The putative Mov34/MPN/PAD-1 protein from Alphaproteobacteria posed a problem of mixed chemistry. At the site in question, a helix displayed nonpolar side chains among charged ones, with a methionine and a tyrosine nearby. Any partner covering such a surface also has to accommodate polar groups that would otherwise face water.

Target sequence: MILSQADFDRLLDFTKQAHPEECCGLIVGDGETVERLMPSANISTGDKTKSFELDPKVRFELIRESGERSLMGFYHSHPNGNPFPSKTDRSMVYEPELLWVITTCKEIKAFRFNETNQDFEEIPIRVKL

Starting minibinder, a helical chain of 82 residues: SAEEERERRREIVRRLARENARRVVAEHPPGATLDEVDGGFSDAYDPPPAEIHRLAADPKEAQRLIILFLKVGAATIREAMQ

The two are predicted to dock like this:
């Protein structure tokens, strides 16, 4: 996954601004390069320091724009500082083709879900200047 | 079967999406733009209807049904506005 320095910095800032709650949003691009971040309100009815739910309005906006052909995946933050998928994250994979980006206040990691192993595999992030 | 039940729940959500989309279209004046009608549909869906969360067998299915609702709603609006 290729990410601009500006978008890398924005993900860290989103995480810091939402702390101690999880932030989330959509990742839009060409399948390799991230072209746009679409921040979402966290509408989880549970404990937002440990859970997230994307606002359907954000996904609806993308559907009306392009029919989701440019949807690469989504991001959410872990305020506890752990940049790896949680047990809850693993239990909530409903679109295994989409990338998962997990951010903390200091780190960003990206993952692909391996359906054979039923677990995440880390993929490299390359920051483009 | 479990698959028959999942398909029944999907059909319920499709009907709900079409009904809501048609209502929003009908409530907008002639000459309304697609963006105005889409805005009305997305505002009426905030947060996701409690019906979808109650209908779903589990949280993963709830998310899939929400996505289906949005896709069917968008398609219905586009059809009605053409």
């Amino acid at each position: 996954m290729i990410l601009s320095q500006a978008d890398f910095d924005r993900l860290l800032d989103f995480t810091k601004q939402a702390h101690p709650e999880e932030c989330c949003g959509l990742i839009v691009g060409d399948g390799e390069t991230v072209e746009r971040l679409m921040p979402s309100a966290n509408i989880s009815t549970g404990d937002k320091t440990k859970s997230f739910e994307l606002d359907p309005k954000v996904r609806f906006e993308l559907i009306r724009e392009s029919g989701e052909r440019s949807l690469m995946g989504f991001y959410h933050s872990h305020p506890n500082g752990n940049p790896f998928p949680s047990k809850t994250d693993r239990s909530m994979v409903y679109e295994p083709e989409l990338l998962w980006v997990i951010t903390t206040c200091k780190e960003i990691k990206a993952f692909r879900f391996n359906e054979t192993n039923q677990d995440f595999e880390e993929i490299p992030i390359r920051v483009k200047l | 079967s479990a698959e028959e039940e999942r398909e029944r729940r999907r059909e319920i959500v499709r009907r709900l999406a079409r009904e809501n989309a048609r209502r929003v279209v009908a409530e907008h004046p002639p000459g309304a733009t697609l963006d105005e009608v889409d805005g009305g549909f997305s505002d009426a869906y905030d947060p996701p209807p409690a019906e979808i969360h109650r209908l779903a067998a589990d949280p993963k299915e709830a998310q899939r049904l929400i996505i289906l609702f949005l896709k069917v709603g968008a398609a219905t609006i586009r059809e009605a506005m053409q």

Every structure here was predicted, and every outcome was inferred from those predictions without measurement.

In the starting model, the binder's second and third helices lay against the target's Pro56 and Phe60, and the third also reached the target's Met92 and Tyr94. Each round mutated the best design so far and was compared with it.

In round 1, Asp43 to Asn, in the binder's second helix, scored far below the starting design. The aspartate had only grazed the target's Lys57, yet the variant could not be placed reliably on the target. A lost long-range attraction may have mattered, but so slight a contact did not explain the size of the drop.

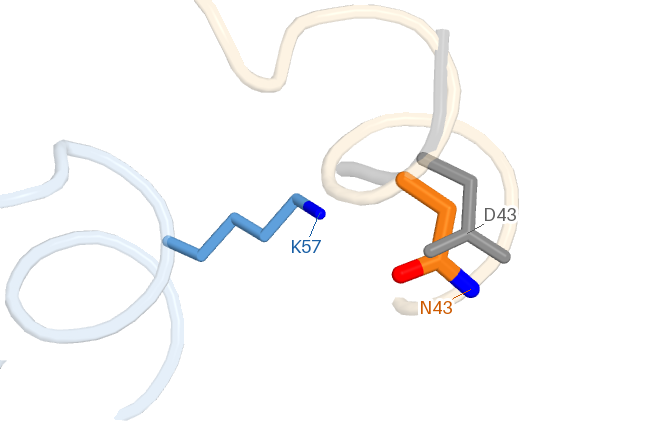
Asp43 to Asn is overlaid on the earlier pose near the target's Lys57, with the old side chain gray, the new one orange and the target blue. Here and below, any dashes link polar atoms that lie close in one sampled model; the text follows the consensus of the predictions, so the two can differ.

Round 2 changed Leu70 to Ile in the third helix and came out far behind in the prediction. The leucine had nestled among the target's Pro56, Arg59, Phe60 and Ile63, whereas isoleucine gave no dependable complex. Since the two are isomers, shape was the likely cause: isoleucine branches closer to the backbone and fills space differently.

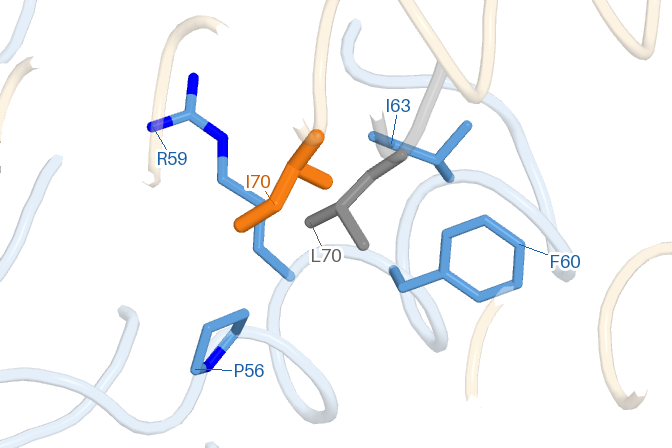
Leu70 to Ile is shown among the target's Pro56, Arg59, Phe60 and Ile63.

Asp35 to Trp, in the second helix, was computed to be strongly unfavorable in round 3. The aspartate had formed a salt bridge with the target's Arg64, which a bulky, neutral indole cannot supply. That loss may have been why the binder's position became uncertain.

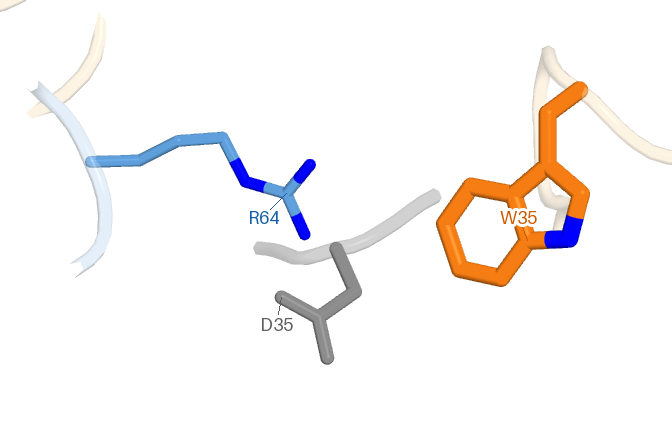
Asp35 to Trp is laid onto the earlier pose beside the target's Arg64.

Round 4 combined Ser42 to Gln, Lys71 to Phe and Ala80 to Leu, and scored far below the start. Ser42, in the second helix, had rested on the target's Phe60. In the third, Lys71 had paired with the target's Glu68, while Ala80 had no lasting contact. The variant's placement was unresolved, and no single mutation could be blamed.

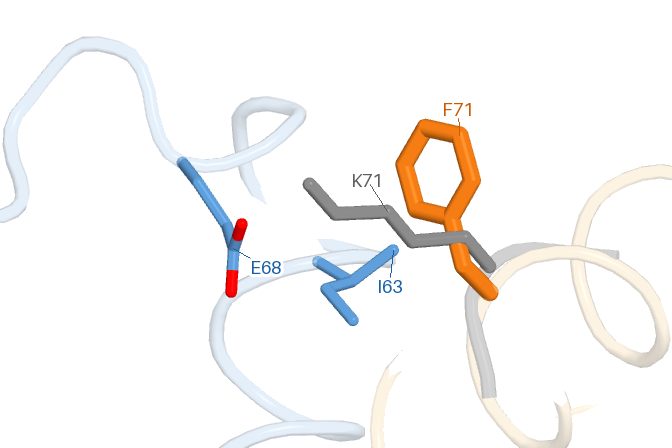
Lys71 to Phe appears on the earlier pose with the target's Ile63 and Glu68.

In round 5, Ser42 to Asp came out far behind in the prediction. Where a small neutral side chain had met the target's Phe60, a carboxylate would probably have to shed water against a nonpolar ring. No convincing complex emerged against which to check that reading.

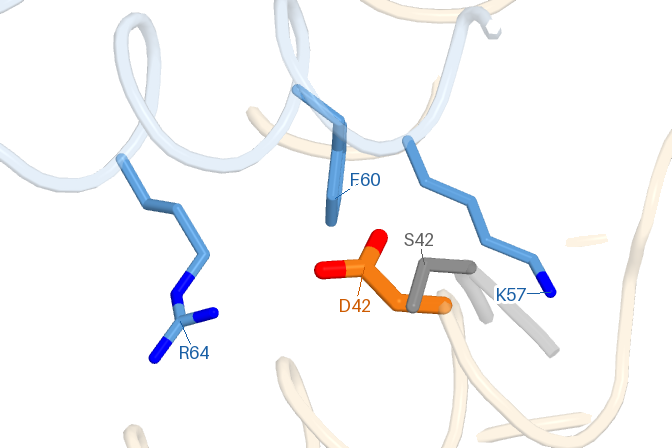
Ser42 to Asp is overlaid on the earlier pose near the target's Lys57, Phe60 and Arg64.

Asp38 to Tyr, Leu70 to Trp and Lys71 to Tyr, made together in round 6, were computed to be highly unfavorable. Asp38, in the second helix, had lain against the target's Phe60 and Arg64, so all three rings replaced residues already in contact. Crowding was a plausible reason for the ill-defined complex, though the individual effects could not be separated.

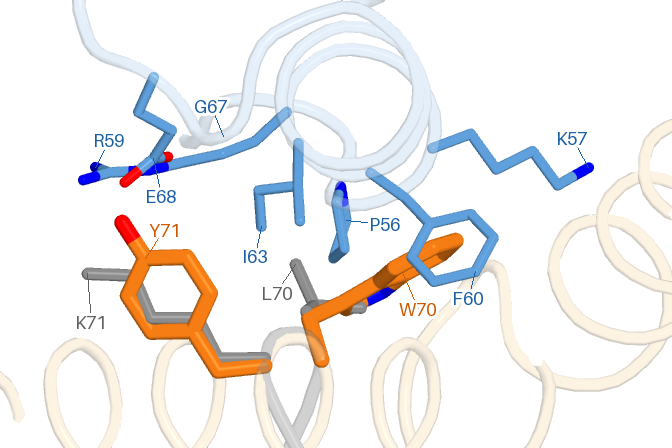
Leu70 to Trp and Lys71 to Tyr are set on the earlier pose by the target's Pro56, Arg59, Phe60, Ile63 and Glu68.

Round 7 made Lys71 to Tyr alone, which scored far below the start. Tyrosine removed a positive charge from beside the target's Arg59, but it also gave up the salt bridge to the target's Glu68, and the binder had no settled position. The lysine's pairing was apparently worth more than relief from the repulsion, although ring bulk may also have counted.

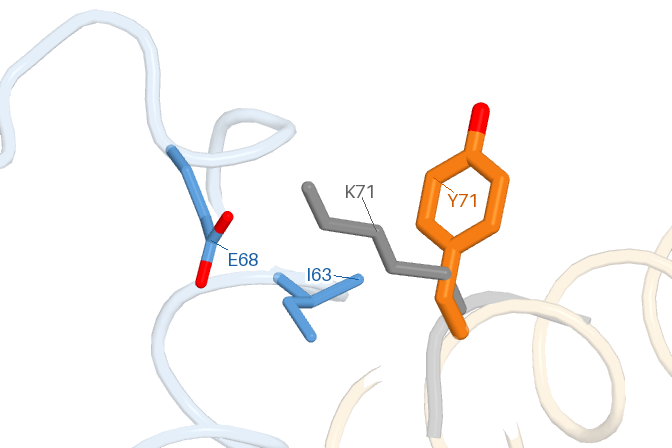
Lys71 to Tyr is laid onto the earlier pose next to the target's Ile63 and Glu68.

With His53 to Glu in the second helix, round 8 fell far behind in the prediction. The histidine had lightly touched the target's Glu53. Facing that carboxylate with another could have caused repulsion, but the variant's model was too uncertain to show it.

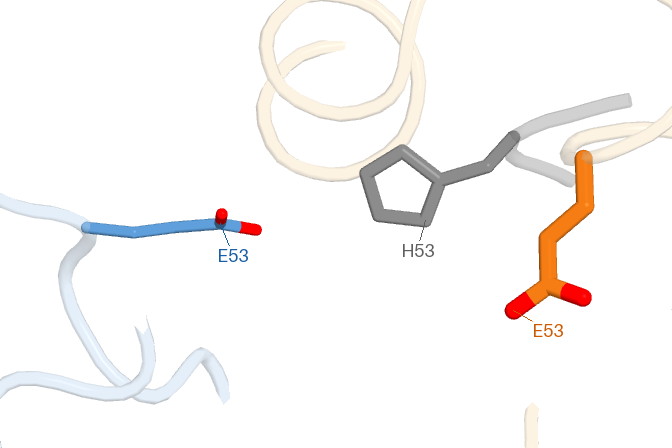
The binder's His53 to Glu is shown opposite the target's Glu53.

Round 9 joined Pro48 to Arg, Lys60 to Tyr and Arg78 to Val, and was computed to be very unfavorable. Pro48, in the second helix, had no regular partner on the target. In the third, Lys60 had leaned on the target's Met92 and Tyr94, and Arg78 had brushed the target's Arg64. No reliable arrangement remained, and these contacts did not single out a cause.

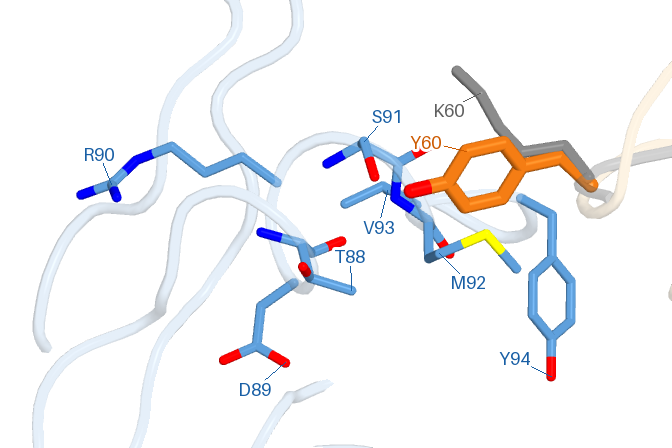
Lys60 to Tyr is overlaid on the earlier pose along the target's Thr88 through Tyr94.

Pro59 to Arg, early in the third helix, scored far below the start in round 10. The proline had sat against the target's Met92, and the arginine variant lacked a clear placement. A compact, rigid ring may have suited both that contact and the beginning of the helix better than a long, charged chain.

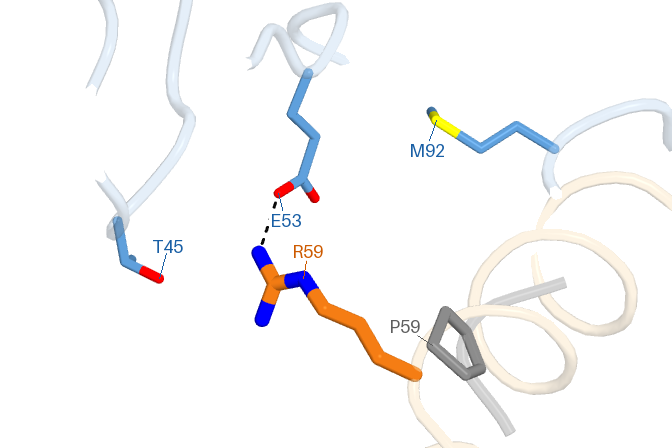
Pro59 to Arg is shown with the target's Thr45, Glu53 and Met92.

Round 11 changed the binder's Asp38 to Leu, Gly39 to Asp and Arg64 to Lys, and came out far ahead in the prediction. Leu38 kept the contacts with the target's Phe60 and Arg64, now offering them hydrocarbon. Asp39 formed a salt bridge to that same arginine, where glycine had made no consistent contact. In the third helix, Lys64 still lay on the target's Tyr94, and Lys71 gained packing against the target's Ile63.

In effect, the negative charge had moved one position along the second helix, plausibly matching nonpolar and charged groups with better partners. No mutation was tested alone, so the credit belonged to the set, and all three were carried forward.

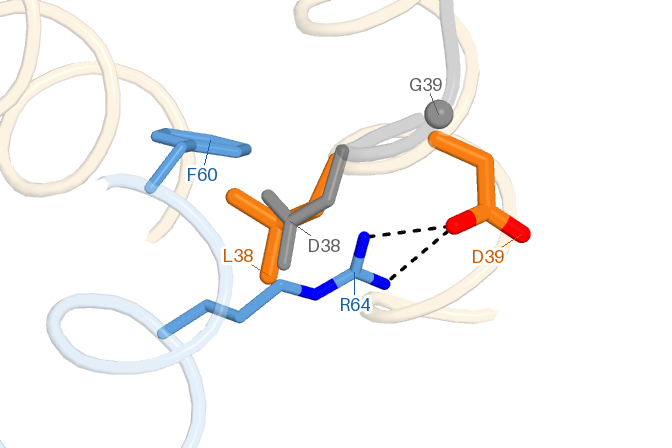
Asp38 to Leu and Gly39 to Asp are shown against the target's Phe60 and Arg64.

In round 12, Pro49 to Val in the second helix scored above that design and was kept. The proline had made no sustained contact, and valine only just reached the target's Pro56. Nearby, the binder's Tyr45 gained packing on the target's Lys57 and a hydrogen bond to its backbone, while the binder's Ala74 left the target's Phe60. Valine restores a backbone NH, so the benefit may have come from a resettling of the helix.

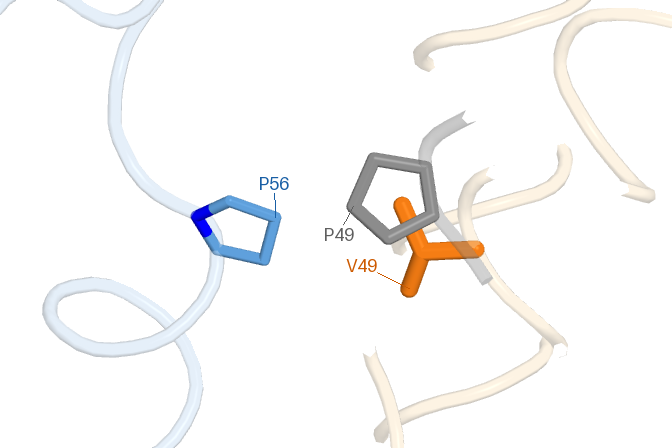
Pro49 to Val is shown near the target's Pro56.

Lys60 to Glu, in round 13, scored about level with the best design so far and was not retained. Glutamate stayed against the target's Tyr94 but lost touch with its Met92. Tolerance of a charge reversal suggested that the sign of the charge mattered little here.

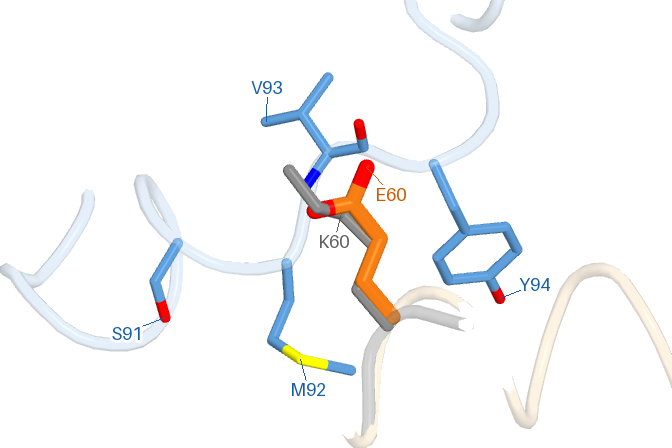
Lys60 to Glu appears beside the target's Ser91, Met92, Val93 and Tyr94.

Round 14 tried Leu70 to Phe, which was computed to be unfavorable. The ring kept the target's Pro56, Phe60 and Ile63 as neighbors but lost Arg59. The binder's Lys60 gained hydrogen bonds to the target's backbone at Ser91 and Val93. However, the binder's Leu38 and Pro59 parted from the target's Phe60 and Met92, respectively, and its His53 lost a hydrogen bond that it had by then formed to the target's Glu53. The larger side chain seemed to shift the whole interface, again pointing to a space shaped for leucine.

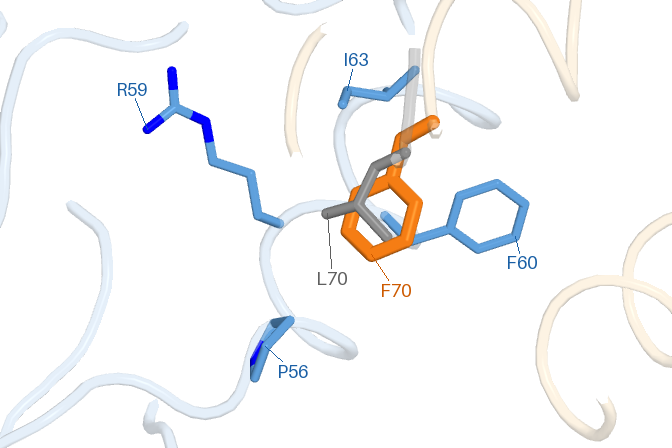
Leu70 to Phe is shown amid the target's Pro56, Arg59, Phe60 and Ile63.

In round 15, Ile66 to Tyr in the third helix scored far below the best design so far. Both side chains contacted the target's Pro56. With tyrosine, though, the binder's His53 and Gln63 lost their hydrogen bonds to the target's Glu53, and its Pro59 came away from the target's Met92. The extra bulk probably disturbed these neighboring interactions.

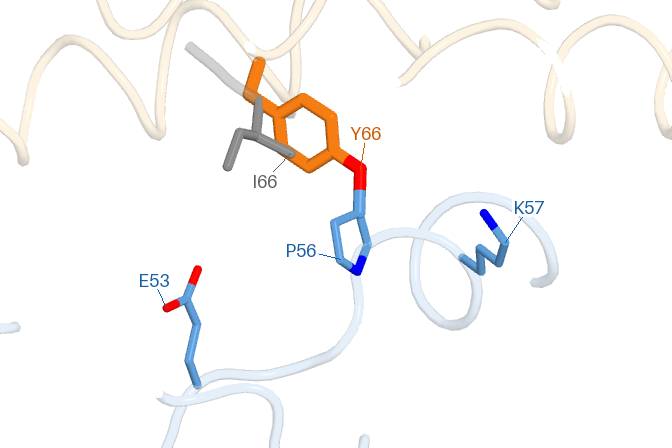
Ile66 to Tyr is shown with the target's Glu53, Pro56 and Lys57.

Tyr45 to Leu, in the second helix, came out ahead in the prediction in round 16 and was adopted. Leucine preserved the packing on the target's Pro56 and Lys57 while giving up the hydrogen bond to the latter's backbone. The binder's Val49 now settled onto the target's Pro56, and its Ala74 returned to the target's Phe60. A smaller side chain appeared to allow a closer fit that outweighed the lost bond.

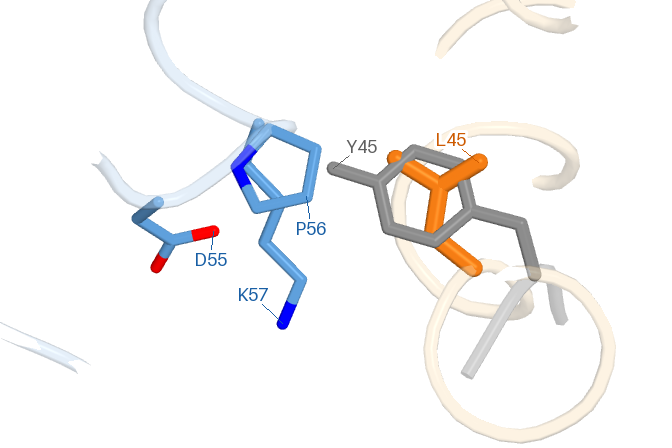
Tyr45 to Leu is shown alongside the target's Asp55, Pro56 and Lys57.

This variant was the best overall. It carried Asp38 to Leu, Gly39 to Asp, Tyr45 to Leu, Pro49 to Val and Arg64 to Lys, scored far above the start, and had a confidently predicted interface.

Final sequence: SAEEERERRREIVRRLARENARRVVAEHPPGATLDEVLDGFSDALDPPVAEIHRLAADPKEAQKLIILFLKVGAATIREAMQ

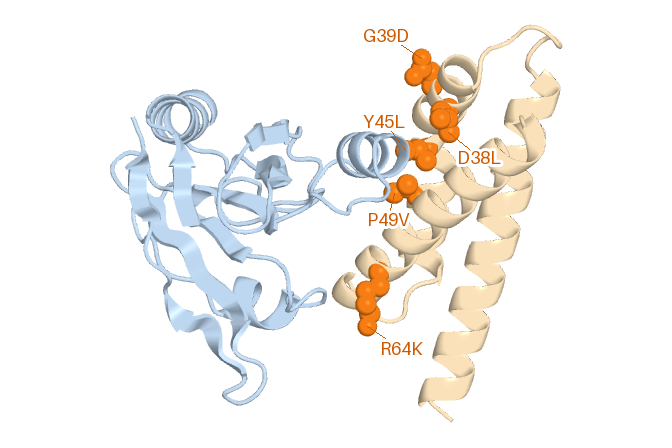
The whole final complex is shown with the target pale blue, the binder pale orange and the side chains that differ from the start as orange spheres.

The predictions favored a close-fitting, largely aliphatic cover for the target's Pro56, Phe60 and Ile63. The binder's Leu70 lay at its center, supported by Leu38, Phe41, Leu45, Val49, Ile66, Ala74 and a small, neutral Ser42. Its Pro59 covered the target's Met92, while its Lys64 and Ile67 lay on the target's Tyr94. Around this patch the predictions favored complementary polar groups: aspartates at binder positions 35 and 39 for the target's Arg64, Lys71 for the target's Glu68, and His53 and Gln63 for the target's Glu53.

They disfavored aromatic replacements at binder positions 35, 66, 70 and 71, altered branching at 70, acids at 42 and 53, arginine at 59, and asparagine in place of Asp43. At this site, the preferred side chains fitted the nonpolar patch without added bulk and left the polar pairings around it intact.